# Shaping a minibinder against a DUF4283 protein

The target, a DUF4283 domain-containing protein from Buddleja alternifolia (possibly a single domain of it): MRVLKSNPDFDPKDESPILPIWIKVLGLKPYWFHRQFLFHVASLIGKPLKLDEATTEIANPVMARICVEINILERLQQEIPVQVGDKICTLKIQYEGIS

The starting minibinder, 83 residues long: SFRDRHRLEHLRDLRAQFERIGRAASVDDVPADELAAFELILAVLPAGPPGERYFSPEYLREGRRLKRDGYRIYRELLRRAAR

A model of the two together, with the target as the first chain:
Amino acid sequence: MRVLKSNPDFDPKDESPILPIWIKVLGLKPYWFHRQFLFHVASLIGKPLKLDEATTEIANPVMARICVEINILERLQQEIPVQVGDKICTLKIQYEGIS
Amino acid sequence: SFRDRHRLEHLRDLRAQFERIGRAASVDDVPADELAAFELILAVLPAGPPGERYFSPEYLREGRRLKRDGYRIYRELLRRAAR
Repeated sequence: MRVLKSNPDFDPKDESPILPIWIKVLGLKPYWFHRQFLFHVASLIGKPLKLDEATTEIANPVMARICVEINILERLQQEIPVQVGDKICTLKIQYEGIS
Repeated sequence: SFRDRHRLEHLRDLRAQFERIGRAASVDDVPADELAAFELILAVLPAGPPGERYFSPEYLREGRRLKRDGYRIYRELLRRAAR
């Protein structure tokens, strides 16, 4: 293993806090299940990478599972408000592998 | 922050996507799944309230600008179908 010359005990790239994390987005309306809309919602949390195949199949129409890049050292949002017309839909976000 | 930077990058990507959709001959030439997503994204931009609590002023400003421009594209696509 090779670390930076100026700091052999330390490699910033090996310790990057930006990680791919699976999230579950709860509270979605069934008619919201379009790939680009789900990626837009995920983009409010982190950089979207891909949808779980179960999400793209009509097996679980009220929850989406999306892989996003996030900085795990930043405060993780547990809810995202989305306004459609006069109504506010508050989506709940669950981060897999993070308590 | 990574989240704030990525959010602004995403709005730029959306603008490019909206402009590509706007090059269609009419709304009838946009694939149905893509059109449904476009309509939903326009409806929810820039975000839900309280927007200033959750989003930077720059994100809200650019999101509102993108919403306005996107609806202009959408109305033009509808007009092309009526011709």

The site centers on a target helix carrying Q36, F37, H40, S43 and L44, flanked by loops and strands. Binder helix 1 runs from target I18 and E74 toward H40, while helix 2 covers target W32, H34 and F37. All structures and binding effects here are computed, so experiments might tell a different story.

Each candidate makes several replacements in the parent, the best binder so far.

## The two helices facing the target

If R3K, L14M and G48S go into the binder, is the complex more or less stable?

Result: About equally stable, by prediction, so the parent stays. Binder K3 loses arginine's packing on target I45 but keeps the hydrogen bond to the target R75 backbone, suggesting that lysine can stand in. Binder M14 makes no lasting contact, and S48 gives up a backbone bond to target P81.

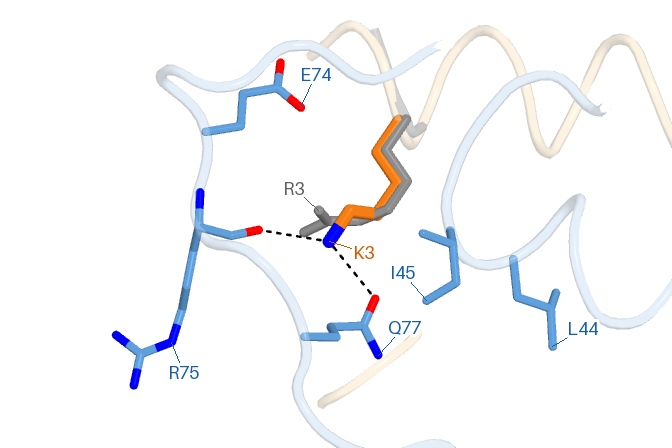
R3K, with the old side chain gray, the new one orange, and target L44, I45, E74, R75 and Q77 blue. Each close-up shows one of several predicted models, with close polar atoms joined by dashes; the text follows the consensus of the predictions, so the two can differ.

What happens to binding with H10F, Q17A and A37L?

Result: Predicted binding gets much weaker. Binder F10 still rests against target H40 and S43, but its ring cannot form histidine's hydrogen bonds to them. Binder L37 spreads onto target H34 and F37 while neighboring contacts with H34 are lost, and A17 drops only a faint touch. Lost polarity or crowding could be responsible.

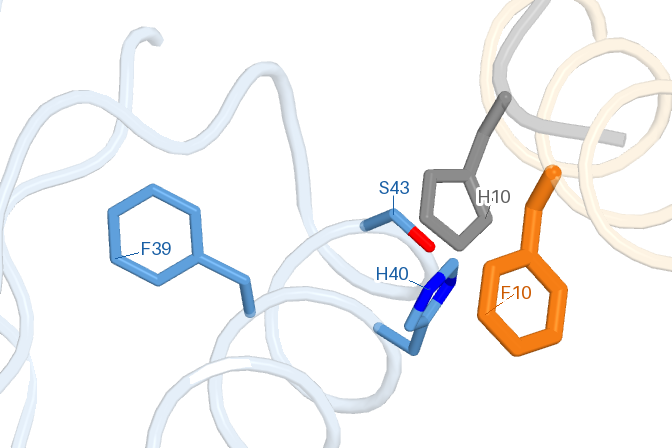
H10F beside target F39, H40 and S43.

Can I order D13E, V44A and G48S without worrying about losing binding?

Result: Yes, binding is predicted to hold steady, and the parent is unchanged. Binder A44 no longer reaches target V82 but still meets F37, so a small side chain seems sufficient here. Binder E13 and S48 sit clear of the target.

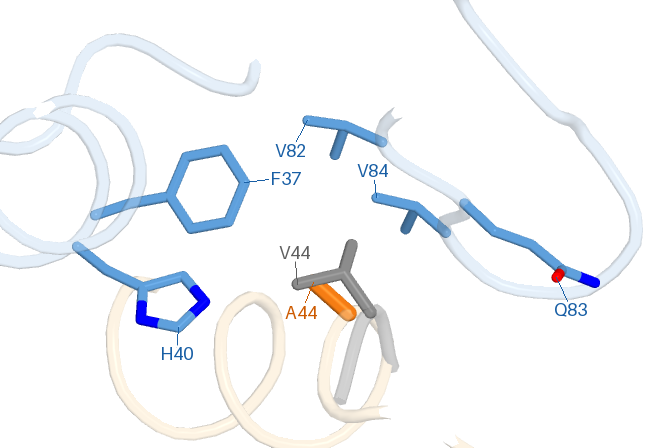
V44A near target F37, H40 and V82.

Do V44T, P46A and G51Q make the complex more or less stable?

Result: More stable, as modelled, and this candidate becomes the parent. Binder T44 leaves target F37 and V82 for H40, a plausible neighbor for a small polar side chain. Binder Q51 reaches target P81, which glycine did not, while position 46 stays out of contact. Binder A43 also gains a backbone hydrogen bond to target G85. No single replacement can take the credit.

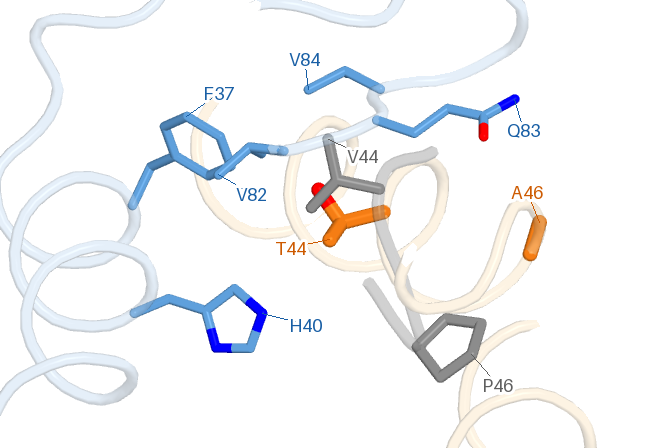
V44T and P46A with target F37, H40, V82 and Q83.

What happens if we go with A36N, A37I and L40F?

Result: Binding is predicted to weaken. Binder N36 loses alanine's contact with target H34, and binder I37 trades target F37 for H34. Binder F40 meets the same aromatics as leucine did, target Y31, W32 and F37. This face of helix 2 may have little room for added bulk.

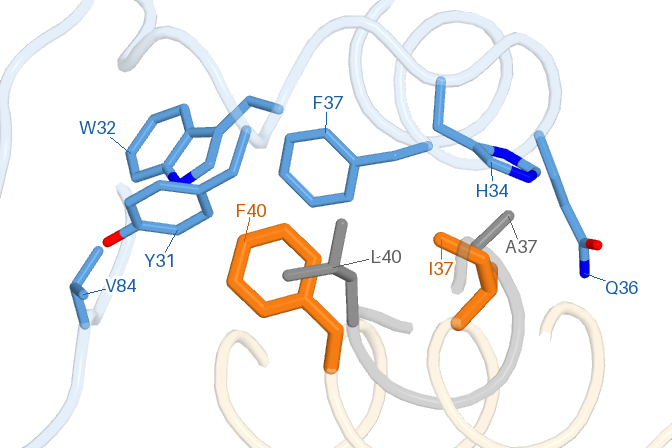
L40F and A37I among target Y31, W32, H34, Q36 and F37.

Can I make D33K, I41V and Y59N and keep binding intact?

Result: No, a large drop is predicted. Binder K33 loses aspartate's hydrogen bond to target H34, possibly because lysine cannot serve as an acceptor. The shorter binder V41 keeps target H40 but loses F37, and binder N59 drops a glancing contact with target L44.

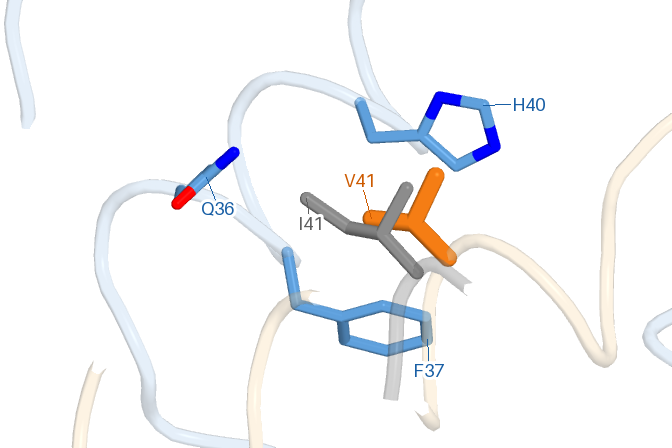
I41V beside target Q36, F37 and H40.

## The start of helix 1 and the central patch

With S1R, R3N and L14Y, is the complex more or less stable?

Result: Far less stable in the prediction, with the binder docked differently. Binder N3 loses the bond to the target R75 backbone, perhaps for lack of reach. Binder R1 now bonds to target E53, and binder Y14 meets target L28 and P30, so new contacts need not mean a better fit.

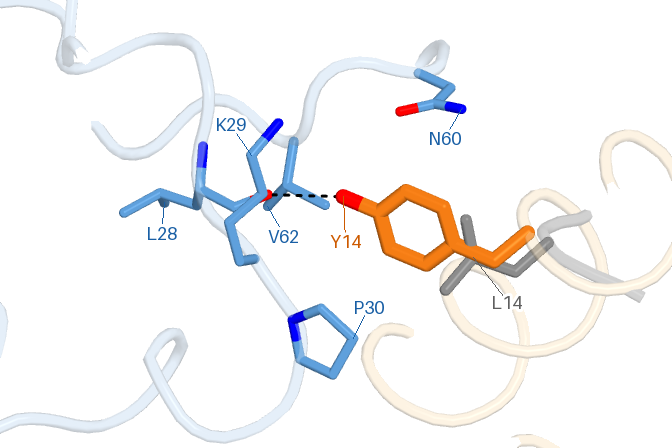
L14Y near target L28, K29 and P30, with the old binder laid onto the new pose.

How does binding respond to F2V, T44I and F55I?

Result: It is predicted to fall sharply, and the pose shifts. Binder F2 lay against target I18, E69, I70 and N71, and valine holds none of them. Binder I55 likewise loses target L44. Binder I44 finds hydrophobic partners in target F37, L44, I80 and V82, apparently too little to compensate.

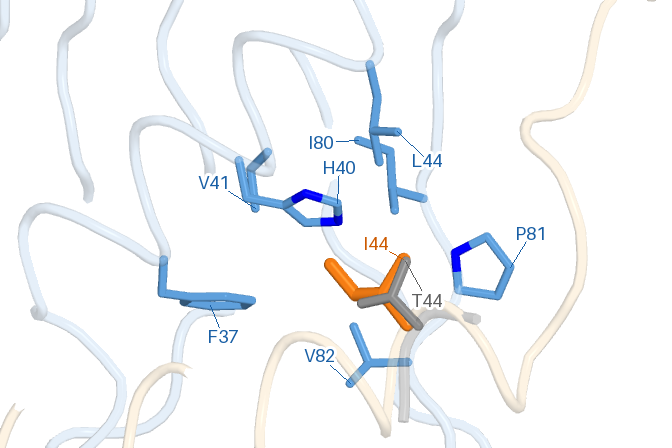
T44I among target F37, L44, I80 and V82, with the old binder laid onto the new pose.

Are F2L, H10T and A36D safe to order?

Result: No, binding is expected to drop steeply. Binder L2 retains only target I18. Binder T10 still touches target S43 but loses both packing and hydrogen bonding with target H40, probably because it is too short. Binder D36 stays against target H34, adding a charge there.

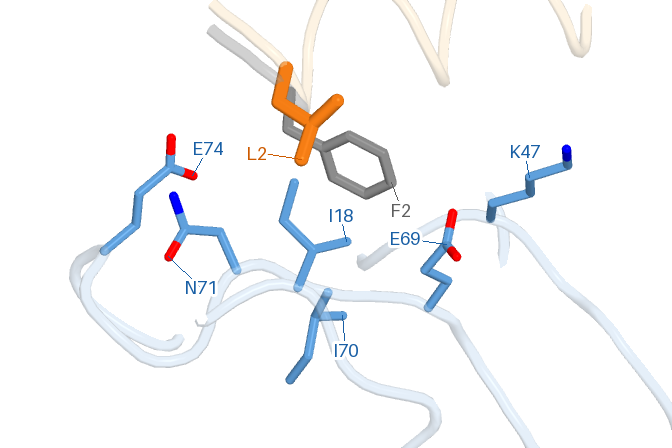
F2L near target I18, E69, I70 and N71.

Would H10Y, A36D and L40G leave the complex more or less stable?

Result: Much less stable, by prediction. No reliable binding arrangement emerges, so the new contacts cannot be read. Glycine removes the side chain that covered target Y31, W32 and F37, and tyrosine may be too large to reproduce histidine's bond to target H40.

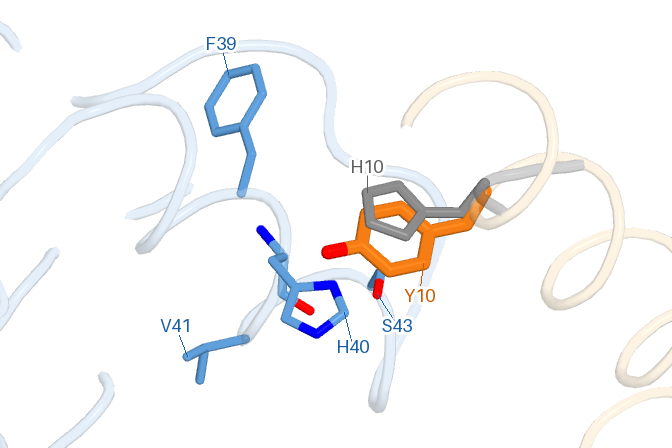
H10Y near target F39, H40 and S43, with the candidate laid onto the parent's pose.

What do F2K, A47M and F55H do to binding?

Result: Modelled binding gets much weaker, and the binder shifts. Binder K2 leaves the patch around target I18, and binder H55 lets go of target L44. Binder M47 extends from target Q83 onto P81, V82 and I88, which seemingly cannot offset the loss of both phenylalanines.

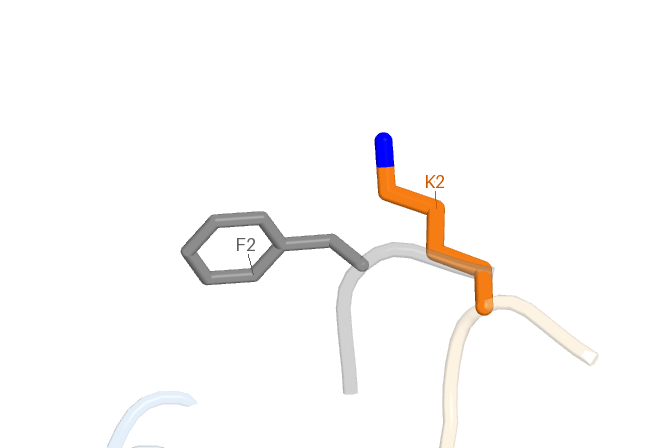
F2K, with the old binder laid onto the new pose and no target residue near enough to draw.

Can I order F2S, R7Q and D33E without losing binding?

Result: No, a large loss is predicted. Binder S2 bonds to target E74 but lacks the ring's packing. Binder Q7 loses arginine's hydrogen bonds to target Q77 and the L44 backbone. Binder E33 preserves the contacts with target H34, making the helix 1 replacements the likelier causes.

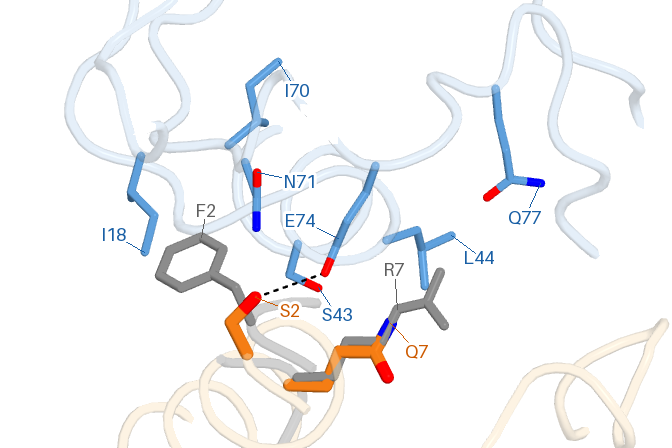
F2S and R7Q with target I18, L44, E74 and Q77.

If F2L, L40I and T44S go in, is the complex more or less stable?

Result: Predicted stability is about the same, and the parent stays. Binder L2 again holds only target I18, which suggests that the earlier drop with F2L owed more to H10T or A36D. Binder I40 keeps target W32 and F37 while exchanging Y31 for V84. Binder S44 leaves target H40 and bonds to the target Q83 backbone.

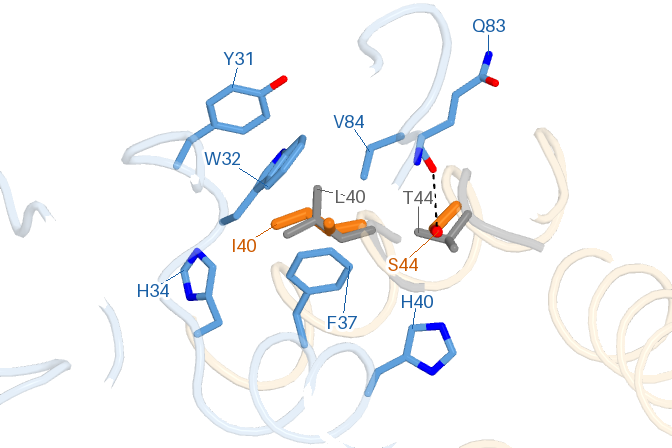
L40I and T44S with target W32, F37, H40, Q83 and V84.

What happens to binding with R3Y, E9W and I41L?

Result: It is predicted to weaken greatly, in a shifted pose. Binder Y3 moves from target R75 to G46 and N71, while binder F2 loses target I70, N71 and E74, as though the two rings compete for space. Binder L41 swaps target F37 for Q36, and binder W9 finds no stable partner.

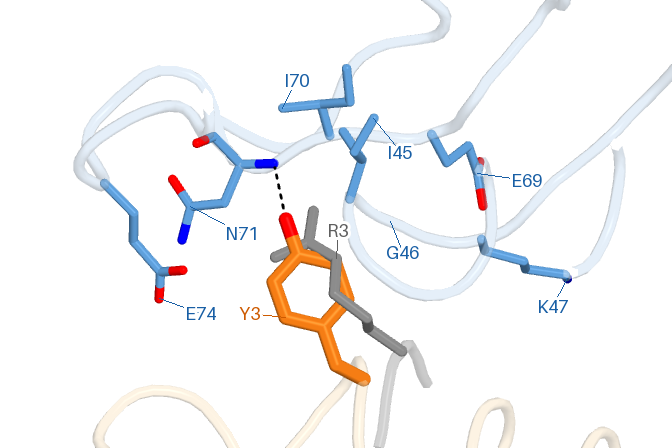
R3Y near target G46, I70 and N71, with the old binder laid onto the new pose.

## The end of helix 2 and the target's central helix

Can I make A43G, P50R and E52A without giving up binding?

Result: Yes, binding is predicted to improve, and this becomes the parent. Binder G43 loses alanine's packing on target V84, and its backbone bond moves from target G85 to Q83. Binder R50 gives up proline's contacts with target P81, V82 and Q83, and position 52 remains uninvolved. These local changes do not readily explain the gain. It may come from helix 1, where binder S1 gains a hydrogen bond and R3 a salt bridge to target E74.

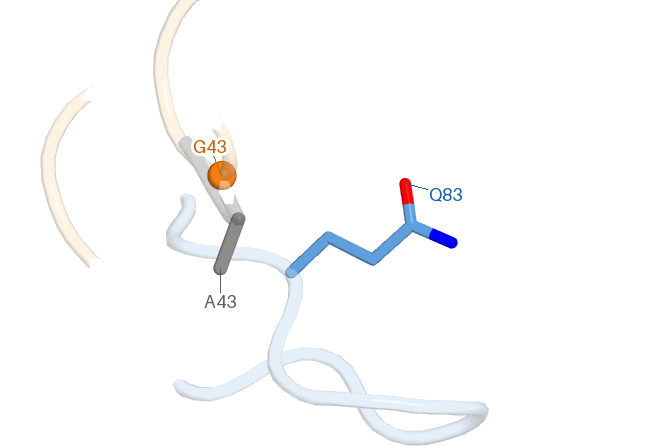
A43G beside target Q83, with the old binder laid onto the new pose.

Is the complex more or less stable with S1A, R7A and I41V?

Result: Far less stable, as computed. Binder A7 cannot make arginine's bonds to target L44 and Q77. Binder A1 loses target E74, and binder R3's salt bridge goes too. Binder V41 keeps target H40 and adds F37, so the polar losses on helix 1 look more important.

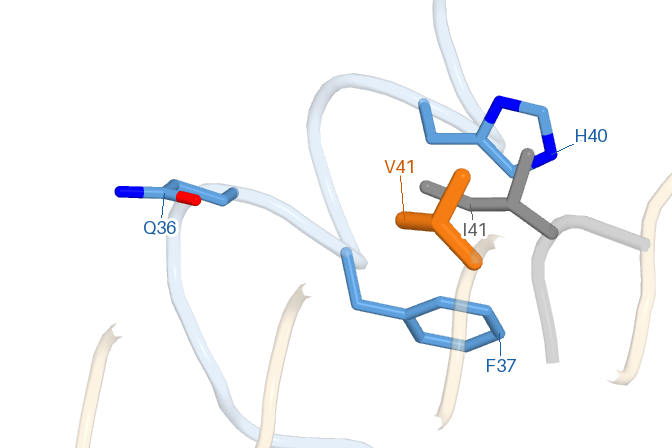
I41V with target Q36, F37 and H40.

What happens if we go with R7K, H10N and G43K?

Result: Predicted binding is much weaker, and the binder's placement is too uncertain to assign contacts. Lysine may fail to match arginine's bridge between target L44 and Q77, and asparagine lacks the ring that lay on target H40. Binder K43 also adds bulk where the two backbones meet.

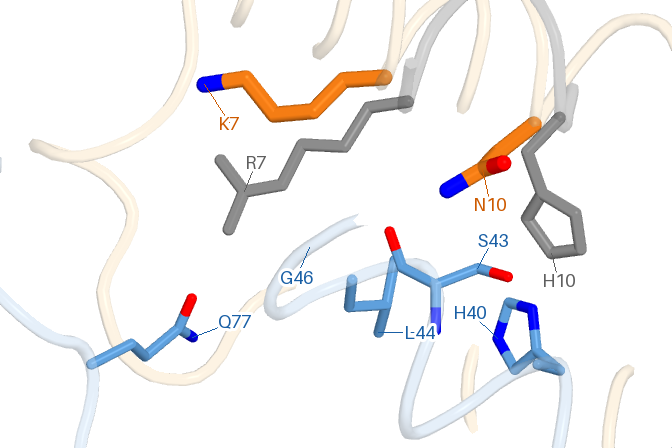
H10N and R7K near target H40, S43, L44 and Q77, with the candidate laid onto the parent's pose.

## The whole interface

The best design carries A43G, V44T, P46A, P50R, G51Q and E52A. It is predicted to bind better than the start, with a confidently modelled interface.

Its sequence: SFRDRHRLEHLRDLRAQFERIGRAASVDDVPADELAAFELILGTLAAGPRQARYFSPEYLREGRRLKRDGYRIYRELLRRAAR

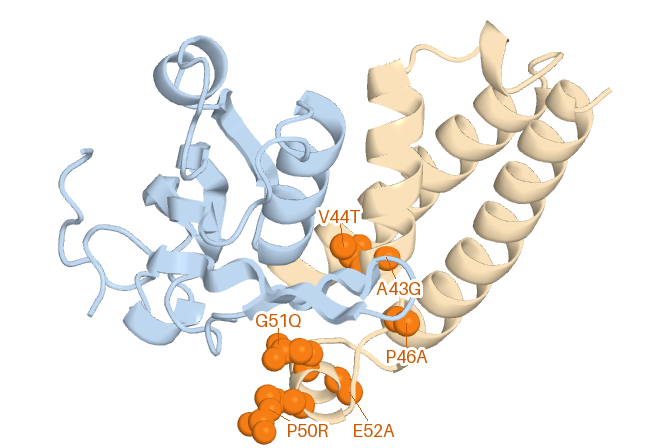
The final complex, with the target pale blue, the binder pale orange and side chains that differ from the start as orange spheres.

Because replacements always come in groups, each position's role is an inference. On binder helix 1, the predictions favor R7 bonding to target L44 and Q77, and binder H10 against target H40 and S43. Every candidate replacing either fares far worse. They also favor a sizeable hydrophobic residue at binder position 2, phenylalanine or leucine, against target I18, and a long positive one at position 3, arginine or lysine, near target E74 and the R75 backbone.

On binder helix 2, the predictions favor alanines at 36 and 37 beside target H34, leucine or isoleucine at 40 against target W32 and F37, and isoleucine at 41 against target H40. Position 44 accepts small side chains, with threonine in the best design, where binder G43 bonds to the target Q83 backbone.

They argue against small or polar residues at binder position 2, added bulk at 36 and 37, and trading helix 1's hydrogen bonds for more packing. Binder F55 also looks worth keeping, though it is only ever replaced together with F2.